Fitting a helical minibinder to a greasy surface with polar edges

An exposed strip of hydrophobic side chains, interrupted by a glutamate and a histidine, poses an awkward chemical problem. A binder has to cover the greasy parts closely, yet any polar group it cuts off from water needs some compensation. The strip in question belonged to a putative transcriptional regulator from Owenweeksia hongkongensis.

The target sequence, possibly one domain of the full protein: MVRTGKIKALREQNEMTQEVLADFLNVSQPTYARMESGRQKLRVEQLFLLAHVFRVKPIELIDLSNVL

The starting minibinder, 88 residues long: MSRLSRFYEAVFYRKLGELQRAARRALARAKSPEERARAKRRIYRSFLRFMEAMPRIFLKMARMRARGLEGNREVIEDIERDLLGVLQ

Co-folded model of the target and the binder:
């Protein structure tokens, strides 16, 4: 459902570390790493915060391939 | 995690599941390329409406928190009404 590969690409394009984004989300860096790799679920509010940080629309971070 | 945040997330995933199931049914019923294309357009518009509504409600919650209104019953009930409206 969440496009974690896109999130990783956006973080790298913005030259941000996992630690910086973990701080924005108020989670530990290992927790962020698990979320970015898809091993832990992002909460919807966390997803929207990332969309805001990366300046993209939230729909860009949602995988719609299994519907369309 | 607050009660309102849990409700927001529950509404999001419940509506998403509803839309996914409706999409699968509509595509399964399509019997021609034209019917399939119409179904896909309808499905995409439904997802767009959903993805316009949920971020708008999120911003309302964010403004509530910025103003220190997490204990304000009228503000909470307004947001809950918006969330229930997503489910219809």
């Amino acid at each position: 459902m969440v496009r974690t590969g896109k999130i990783k690409a956006l973080r790298e394009q913005n030259e941000m570390t996992q630690e910086v984004l973990a701080d924005f989300l108020n989670v530990s860096q290992p927790t962020y790493a698990r979320m970015e790799s898809g091993r832990q679920k992002l909460r919807v509010e966390q997803l929207f915060l990332l969309a805001h940080v990366f300046r993209v629309k939230p729909i860009e971070l949602i995988d719609l391939s299994n519907v369309l | 995690m607050s009660r309102l945040s849990r409700f927001y997330e529950a509404v999001f995933y419940r509506k998403l599941g509803e839309l996914q199931r409706a999409a699968r049914r509509a595509l399964a019923r399509a019997k021609s390329p034209e019917e399939r294309a119409r179904a896909k357009r309808r499905i995409y518009r439904s997802f767009l409406r959903f993805m316009e509504a949920m971020p708008r409600i999120f911003l309302k919650m964010a403004r509530m928190r910025a103003r220190g209104l997490e204990g304000n019953r009228e503000v909470i009930e307004d947001i809950e009404r918006d969330l229930l409206g997503v489910l219809q």

All structures and binding effects described here came from computation, not from experiment. A script chose the mutations, and each step was built on the current lead and compared with it.

The starting binder laid two helices across the site. One end of the interface covered target V44, E45, F48 and L49, the middle crossed target P58 and I59, and the other end reached a target loop carrying L64, V67 and L68.

Step 1 was Q20E, in the binder's first helix, where the glutamine rested against target V67. Predicted binding was about the same, and the starting design remained the current lead. The glutamate kept that contact, probably because the two side chains have nearly the same shape.

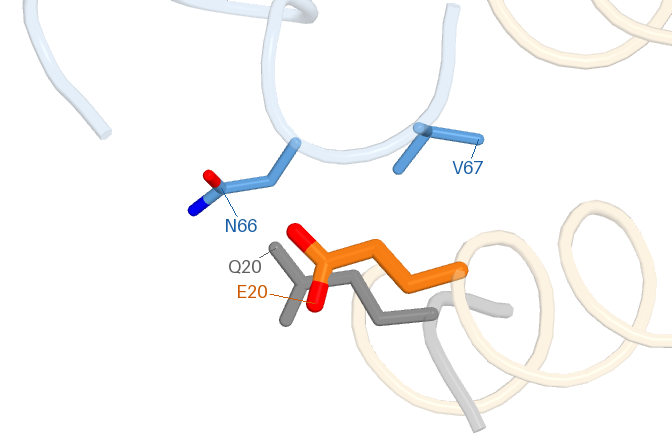
Q20E beside target N66 and V67, with the old side chain in gray, the new one in orange and target residues in blue. In every panel, a dashed line is a polar contact in that particular model; the text counts only contacts that most of the models share.

Step 2, F58Q, replaced a second-helix phenylalanine that lay against target E45, F48 and L49. The mutation was predicted to improve binding greatly, and this design became the current lead. The glutamine touched only target E45, but formed a hydrogen bond to its backbone. That bond may have been worth more here than the ring's broader packing.

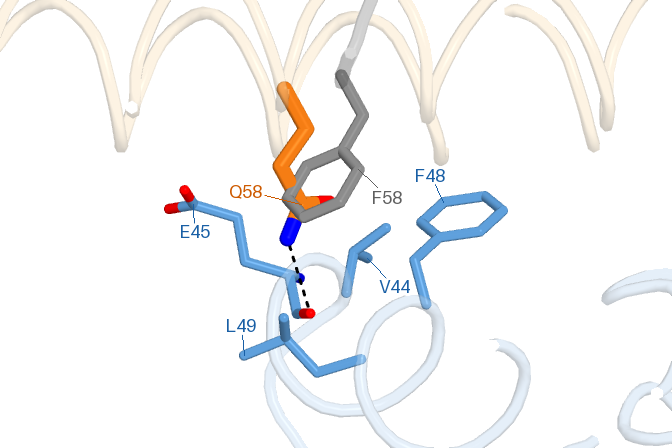
F58Q with target V44, E45, F48 and L49.

In step 3, Y44M/F47R changed two aromatic residues of the second helix. The tyrosine had contacted target I59 and L68, and the phenylalanine target I59, L64 and V67. By the model, this variant was far less likely to bind, and it was dropped. The methionine found no steady partner, while the arginine reached only target L68. Uncovering the hydrophobic patch and bringing a charge near it could both have hurt, but the two mutations were not tested separately.

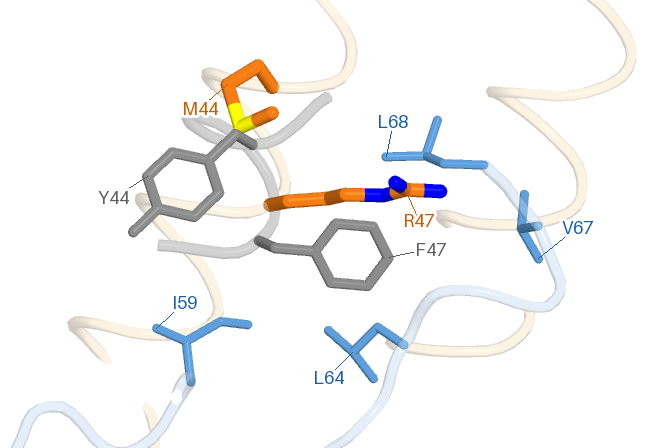
Y44M/F47R with target I59, L64, V67 and L68.

Step 4 tried Q58Y, exchanging the glutamine that bonded to the backbone of target E45. Predicted binding was much weaker, so the glutamine stayed. The tyrosine leaned on target E45 and F48 without the hydrogen bond, and binder F12 and M51 both lost contact with target F48. In this setting, the ring seemed to fit at its neighbors' expense.

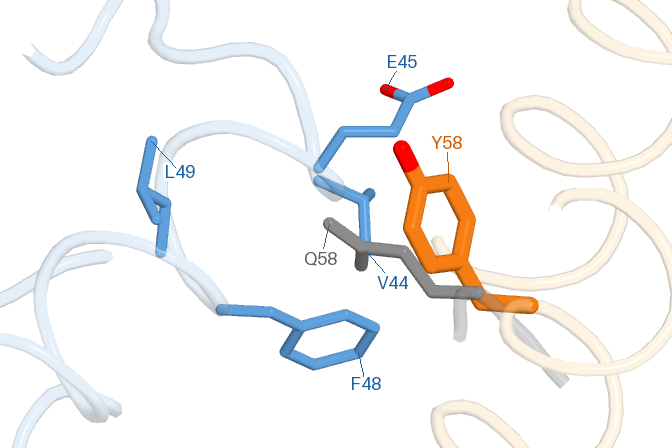
Q58Y among target V44, E45, F48 and L49.

Step 5 made L16I in the first helix, where the leucine only grazed target L64. The model found binding about as likely as before, and the current lead stood. The isoleucine touched target M1 instead, apparently trading one modest hydrophobic contact for another.

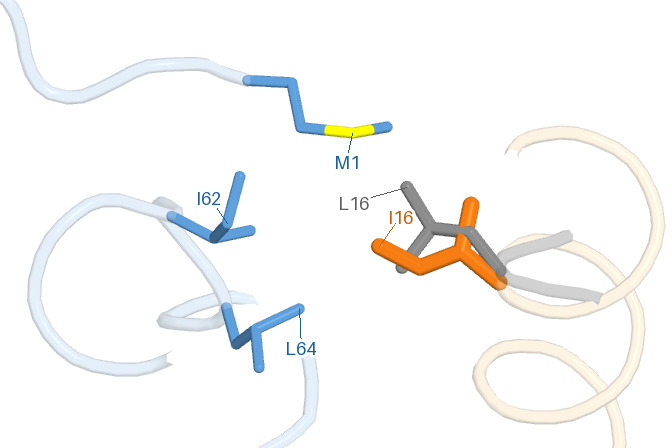
L16I near target M1, I62 and L64.

Step 6, Y8F, removed the hydroxyl from a first-helix tyrosine that sat against target V44 and E45. This was predicted to impair binding severely and was not kept. The phenylalanine retained both contacts and added target F48, so the contacts did not explain the loss. Perhaps the hydroxyl suited the wet surroundings of the target glutamate.

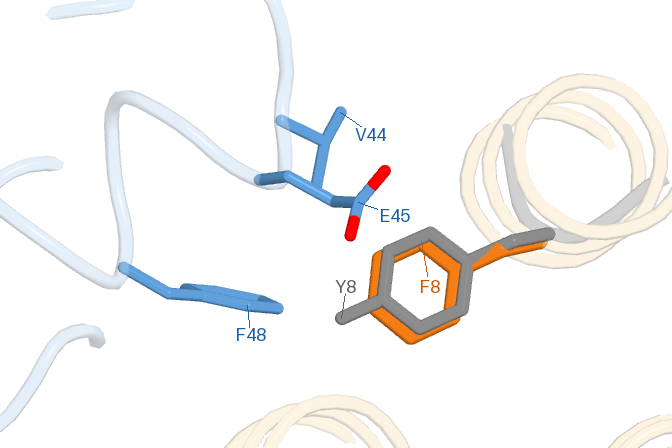
Y8F with target V44, E45 and F48.

Step 7 altered both helices with E9W/L48F. The glutamate had touched target V44 and hydrogen-bonded to its backbone, while the leucine had met target I59. The pair made binding far less likely, by the model, and was discarded. No reliable bound arrangement emerged, leaving no new contacts to interpret. The lost hydrogen bond or the added bulk at either position might have been responsible.

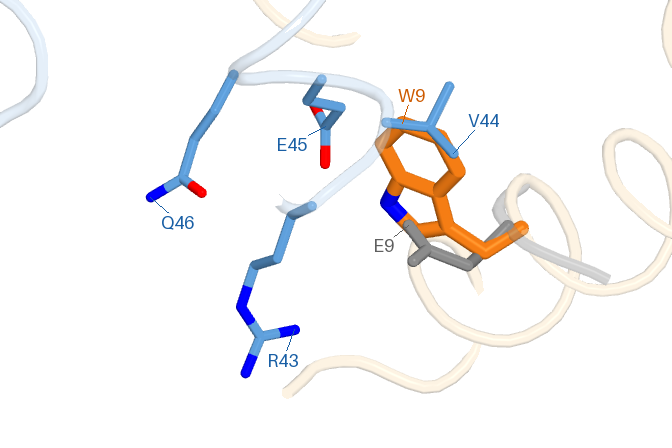
E9W laid onto the earlier design's pose, beside target R43, V44, E45 and Q46.

Step 8 was M51W, at a second-helix methionine nestled among target F48, P58, I59 and I62. Predicted binding became far weaker, and the methionine was retained. The model could not place this variant with confidence. A flexible chain can bend to fit among four hydrophobic neighbors, whereas a large, rigid indole probably could not.

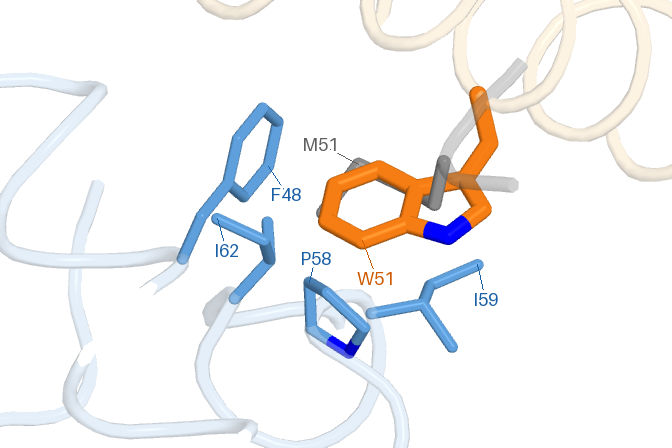
M51W surrounded by target F48, P58, I59 and I62.

Step 9 introduced L16F/P55D. The leucine had made only glancing contact with target L64, and the proline, in the second helix, had rested on target F48. Predicted binding was stronger, and both mutations passed into the current lead. The phenylalanine spanned target M1, I62 and L64, while the aspartate touched target F48 and P58 and hydrogen-bonded to target H52. Nearby, binder Q58 gave up its backbone hydrogen bond and gained contacts with target F48 and L49. Fuller hydrophobic packing and the new polar partner were both plausible contributors, and neither could be credited alone.

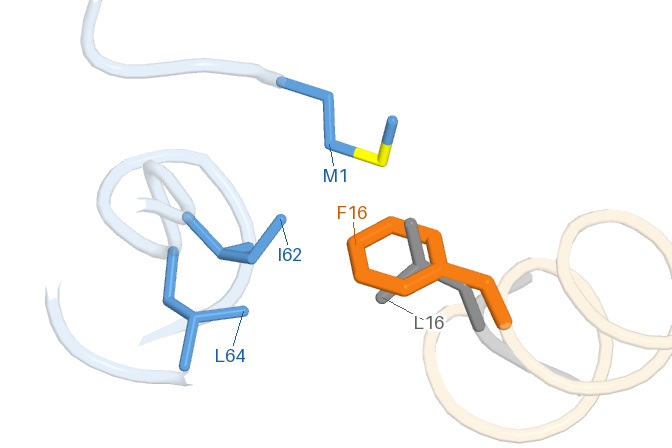
L16F with target M1, I62 and L64.

In step 10, F12W enlarged a first-helix ring lying against target M1, V44 and F48. The variant was less likely to bind, by the model, and was set aside. The tryptophan exchanged target M1 for I62, and binder M51 lost its hold on target F48 and P58. The larger ring may have crowded the packing next door.

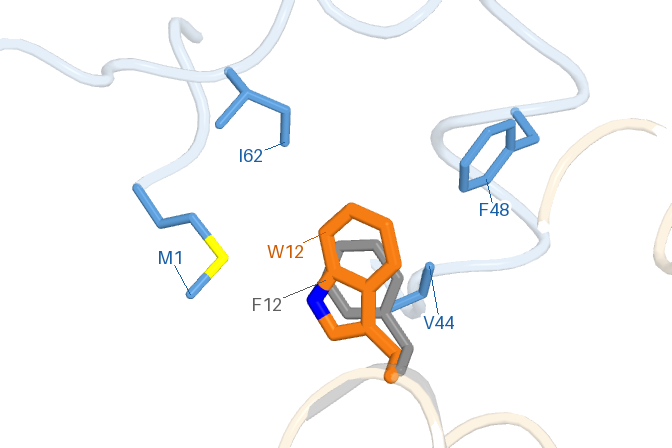
F12W among target M1, V44, F48 and I62.

Step 11, F12D/L27W, replaced that same phenylalanine along with a first-helix leucine that just brushed target V67 and L68. Together they were predicted to impair binding greatly, and neither was carried forward. The modelled complex was too uncertain to read. Putting a carboxylate into a hydrophobic cluster was a likely cost, although the tryptophan could also have contributed.

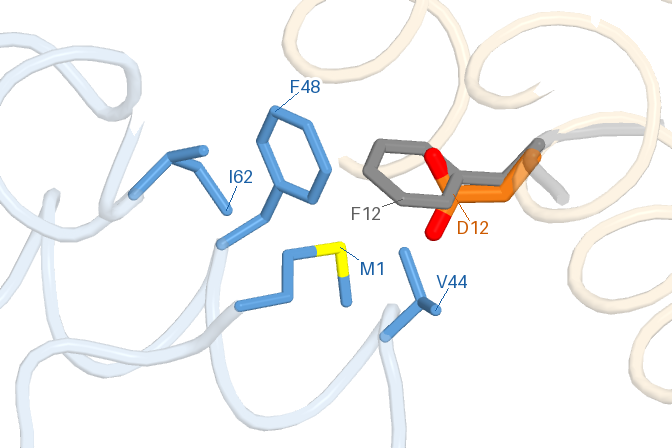
F12D laid onto the earlier design's pose, with target M1, V44, F48 and I62.

Step 12 swapped two tyrosines through Y13L/Y44N. The first had covered target M1 and V44, and the second target I59, L64 and L68. Much weaker predicted binding left the current lead in place. The leucine kept only target M1, and the asparagine scarcely reached target L68. Both replacements seemed too short to cover the same surface, though their shares of the loss were unknown.

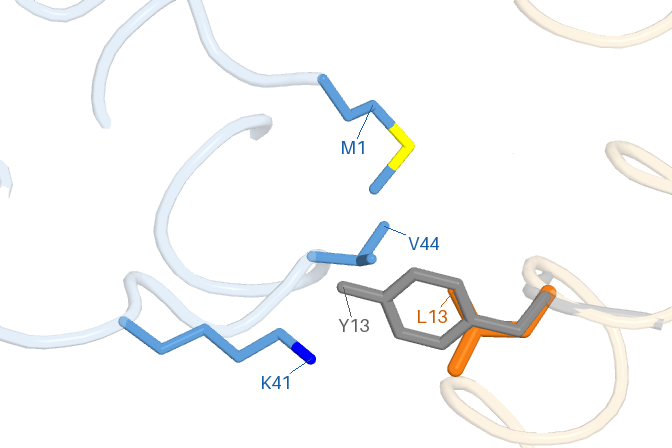
Y13L beside target M1, K41 and V44.

Step 13 tested F12L by itself, at the ring that contacted target M1, V44 and F48. The model rated this design far less likely to bind, and it was dropped. It gave no trustworthy bound structure. Since leucine is also greasy, and tryptophan had fallen short too, the position appeared to need phenylalanine's particular size and flat shape.

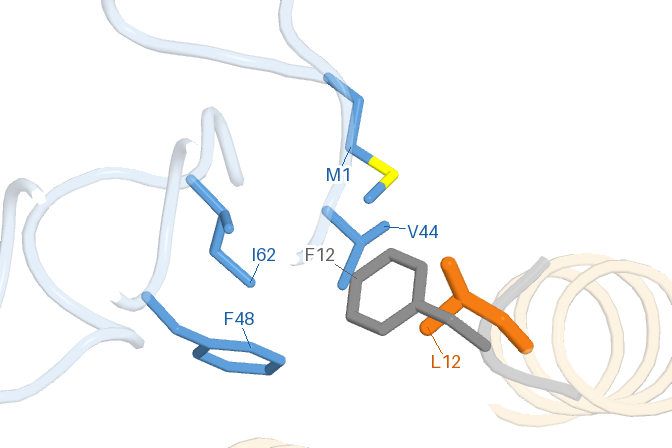
F12L with target M1, V44, F48 and I62.

Step 14, K40E, reversed the charge of a second-helix lysine next to target L68. Predicted binding hardly moved, and the lysine stayed. The glutamate made the same contact, suggesting that charge mattered little at this edge of the interface.

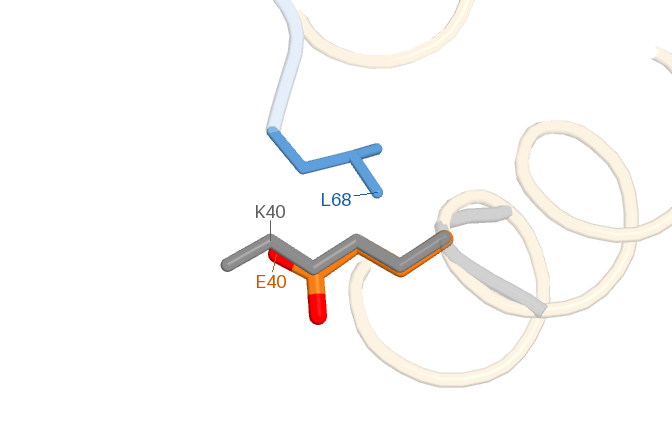
K40E next to target L68.

Step 15 was F16P/L48V. The phenylalanine had bridged target M1, I62 and L64, and the leucine had leaned on target I59. The combination was predicted to impair binding sharply and was rejected. The valine still met target I59, but the proline reached only target M1, and binder S5 and E9 lost their hydrogen bonds to target E45 and V44, respectively. Proline may have distorted the first helix as well as shrinking the contact, although a cost from valine could not be excluded.

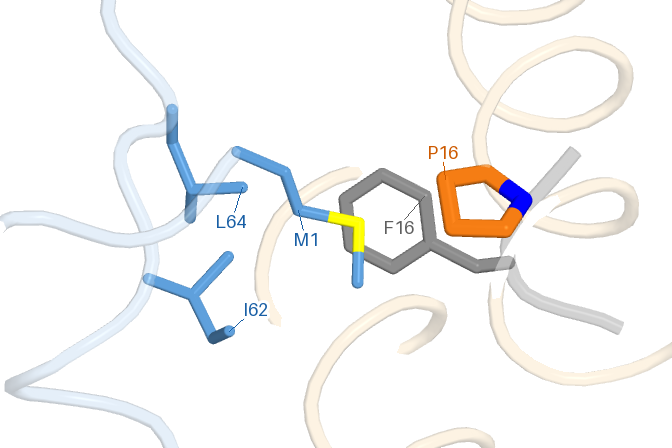
F16P near target M1, I62 and L64.

In step 16, D55P/Q58F restored two starting residues. The aspartate had touched target F48 and P58 and bonded to target H52, while the glutamine had contacted target E45, F48 and L49. Predicted binding was weaker, so the reversal was not adopted. The restored residues had the same packing partners, but the hydrogen bond to target H52 was gone. This variant was simply the starting design plus L16F, which suggested that the polar pair added something of its own.

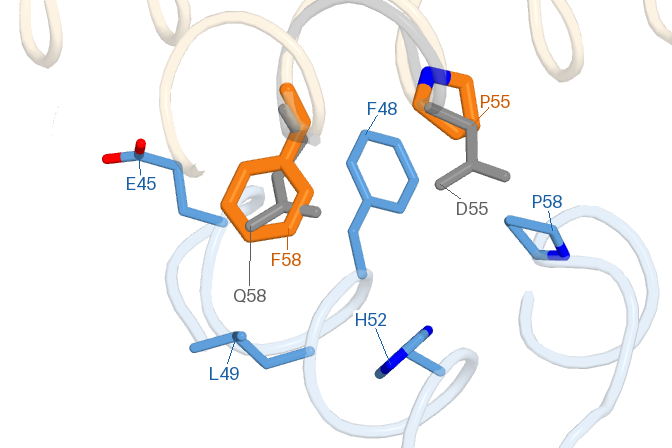
D55P/Q58F with target E45, F48, L49, H52 and P58.

Step 17, F12W/L48M, changed the phenylalanine on target M1, V44 and F48 and the leucine on target I59. Binding became far less likely, by the model, and the current lead held. The tryptophan shifted toward target I62 as before, and binder M51 again lost target F48 and P58. The new methionine kept target I59, while binder D55 slipped off target P58. The drop exceeded that of F12W alone, hinting at an added cost from L48M.

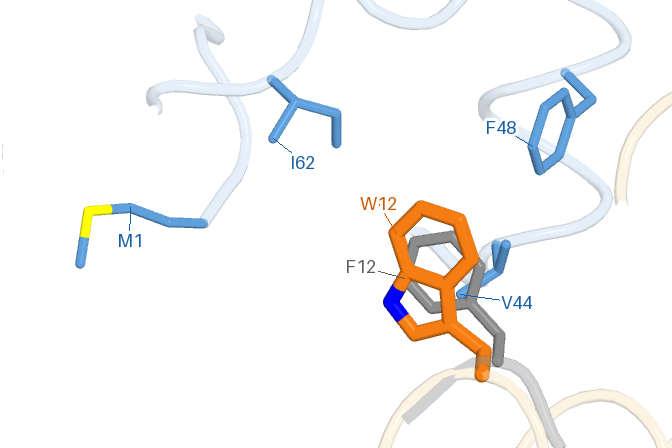
F12W beside target M1, V44, F48 and I62.

Step 18 applied Q58Y to a glutamine that now lay against target E45, F48 and L49. The mutation was predicted to improve binding, and the variant became the current lead. The tyrosine kept all three partners and added target H52, while binder M61 gained contact with target E45. The same mutation had greatly weakened predicted binding in step 4, before L16F/P55D. With that pair present, the glutamine had no backbone hydrogen bond left to lose, and the altered surroundings may have accommodated the ring better.

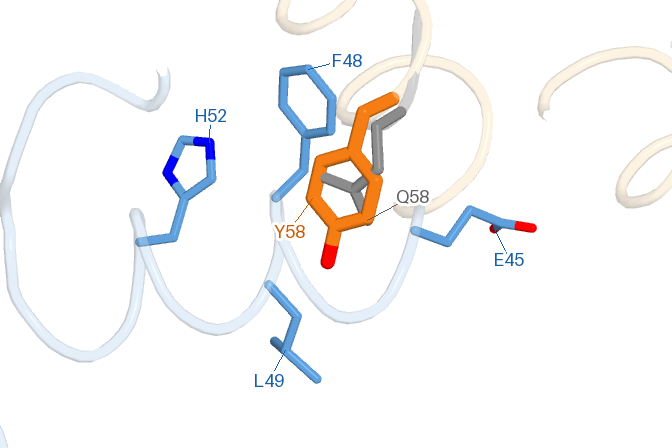
Q58Y with target E45, F48, L49 and H52.

Step 19, K40Y, put an aromatic ring in place of the lysine touching target L68. Predicted binding was essentially unchanged, and the mutation was not kept. The tyrosine met target L68, but binder Y44 lost its own contact there, so one may simply have displaced the other.

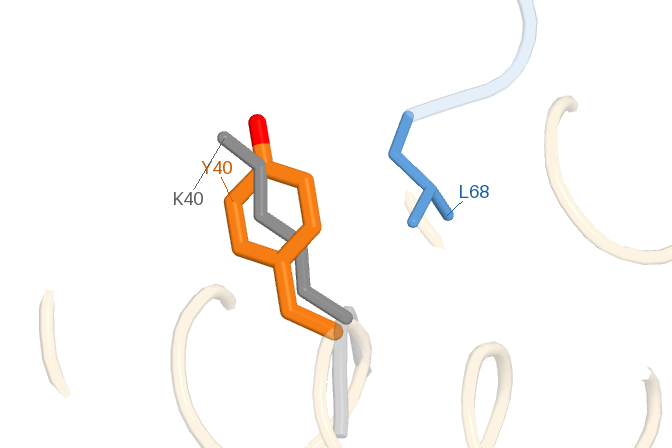
K40Y beside target L68.

The best design was the one from step 18. It differed from the start by L16F/P55D/F58Y, its interface was modelled with confidence, and its predicted binding was far stronger than the starting design's.

Its sequence: MSRLSRFYEAVFYRKFGELQRAARRALARAKSPEERARAKRRIYRSFLRFMEAMDRIYLKMARMRARGLEGNREVIEDIERDLLGVLQ

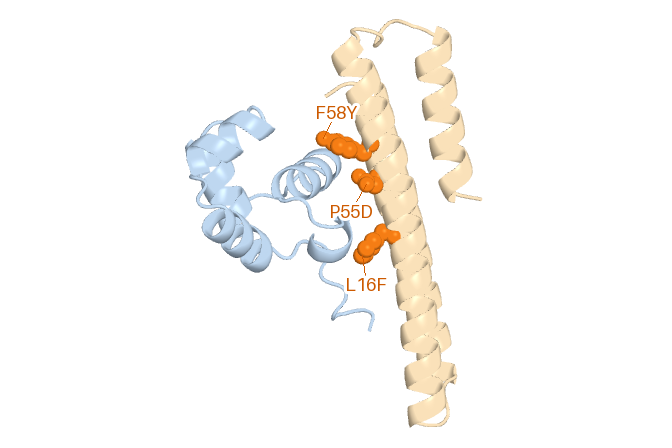
The whole final complex, with the target in pale blue, the binder in pale orange and side chains that differ from the start as orange spheres.

For this target, the predictions favored closely fitted hydrophobic side chains with polar partners alongside. On the binder's first helix, that meant phenylalanine at position 12 against target M1, V44 and F48, and tyrosine, with its hydroxyl, at position 8. Binder Y13 and F16 extended the aromatic cover, the latter toward target I62 and L64. On the second helix, flexible M51 filled the center, L48 met target I59, and the rings of binder Y44 and F47 covered the target's greasy loop. Support for binder positions 13, 16, 44, 47 and 48 came from paired mutations, making it less certain.

Around the polar residues, the favored design placed binder D55 by target H52, binder S5 and R65 by target E45, and binder E9 at the backbone of target V44. Binder position 58 depended on its setting, with glutamine preferred before L16F/P55D and tyrosine afterward. Positions 20 and 40 tolerated the replacements tried. The predictions argued against resizing the ring at binder position 12 or forcing bulk into position 51 and, more tentatively, against putting proline at position 16 or trading the interface's aromatic rings for short or charged side chains where they cover hydrophobic surface.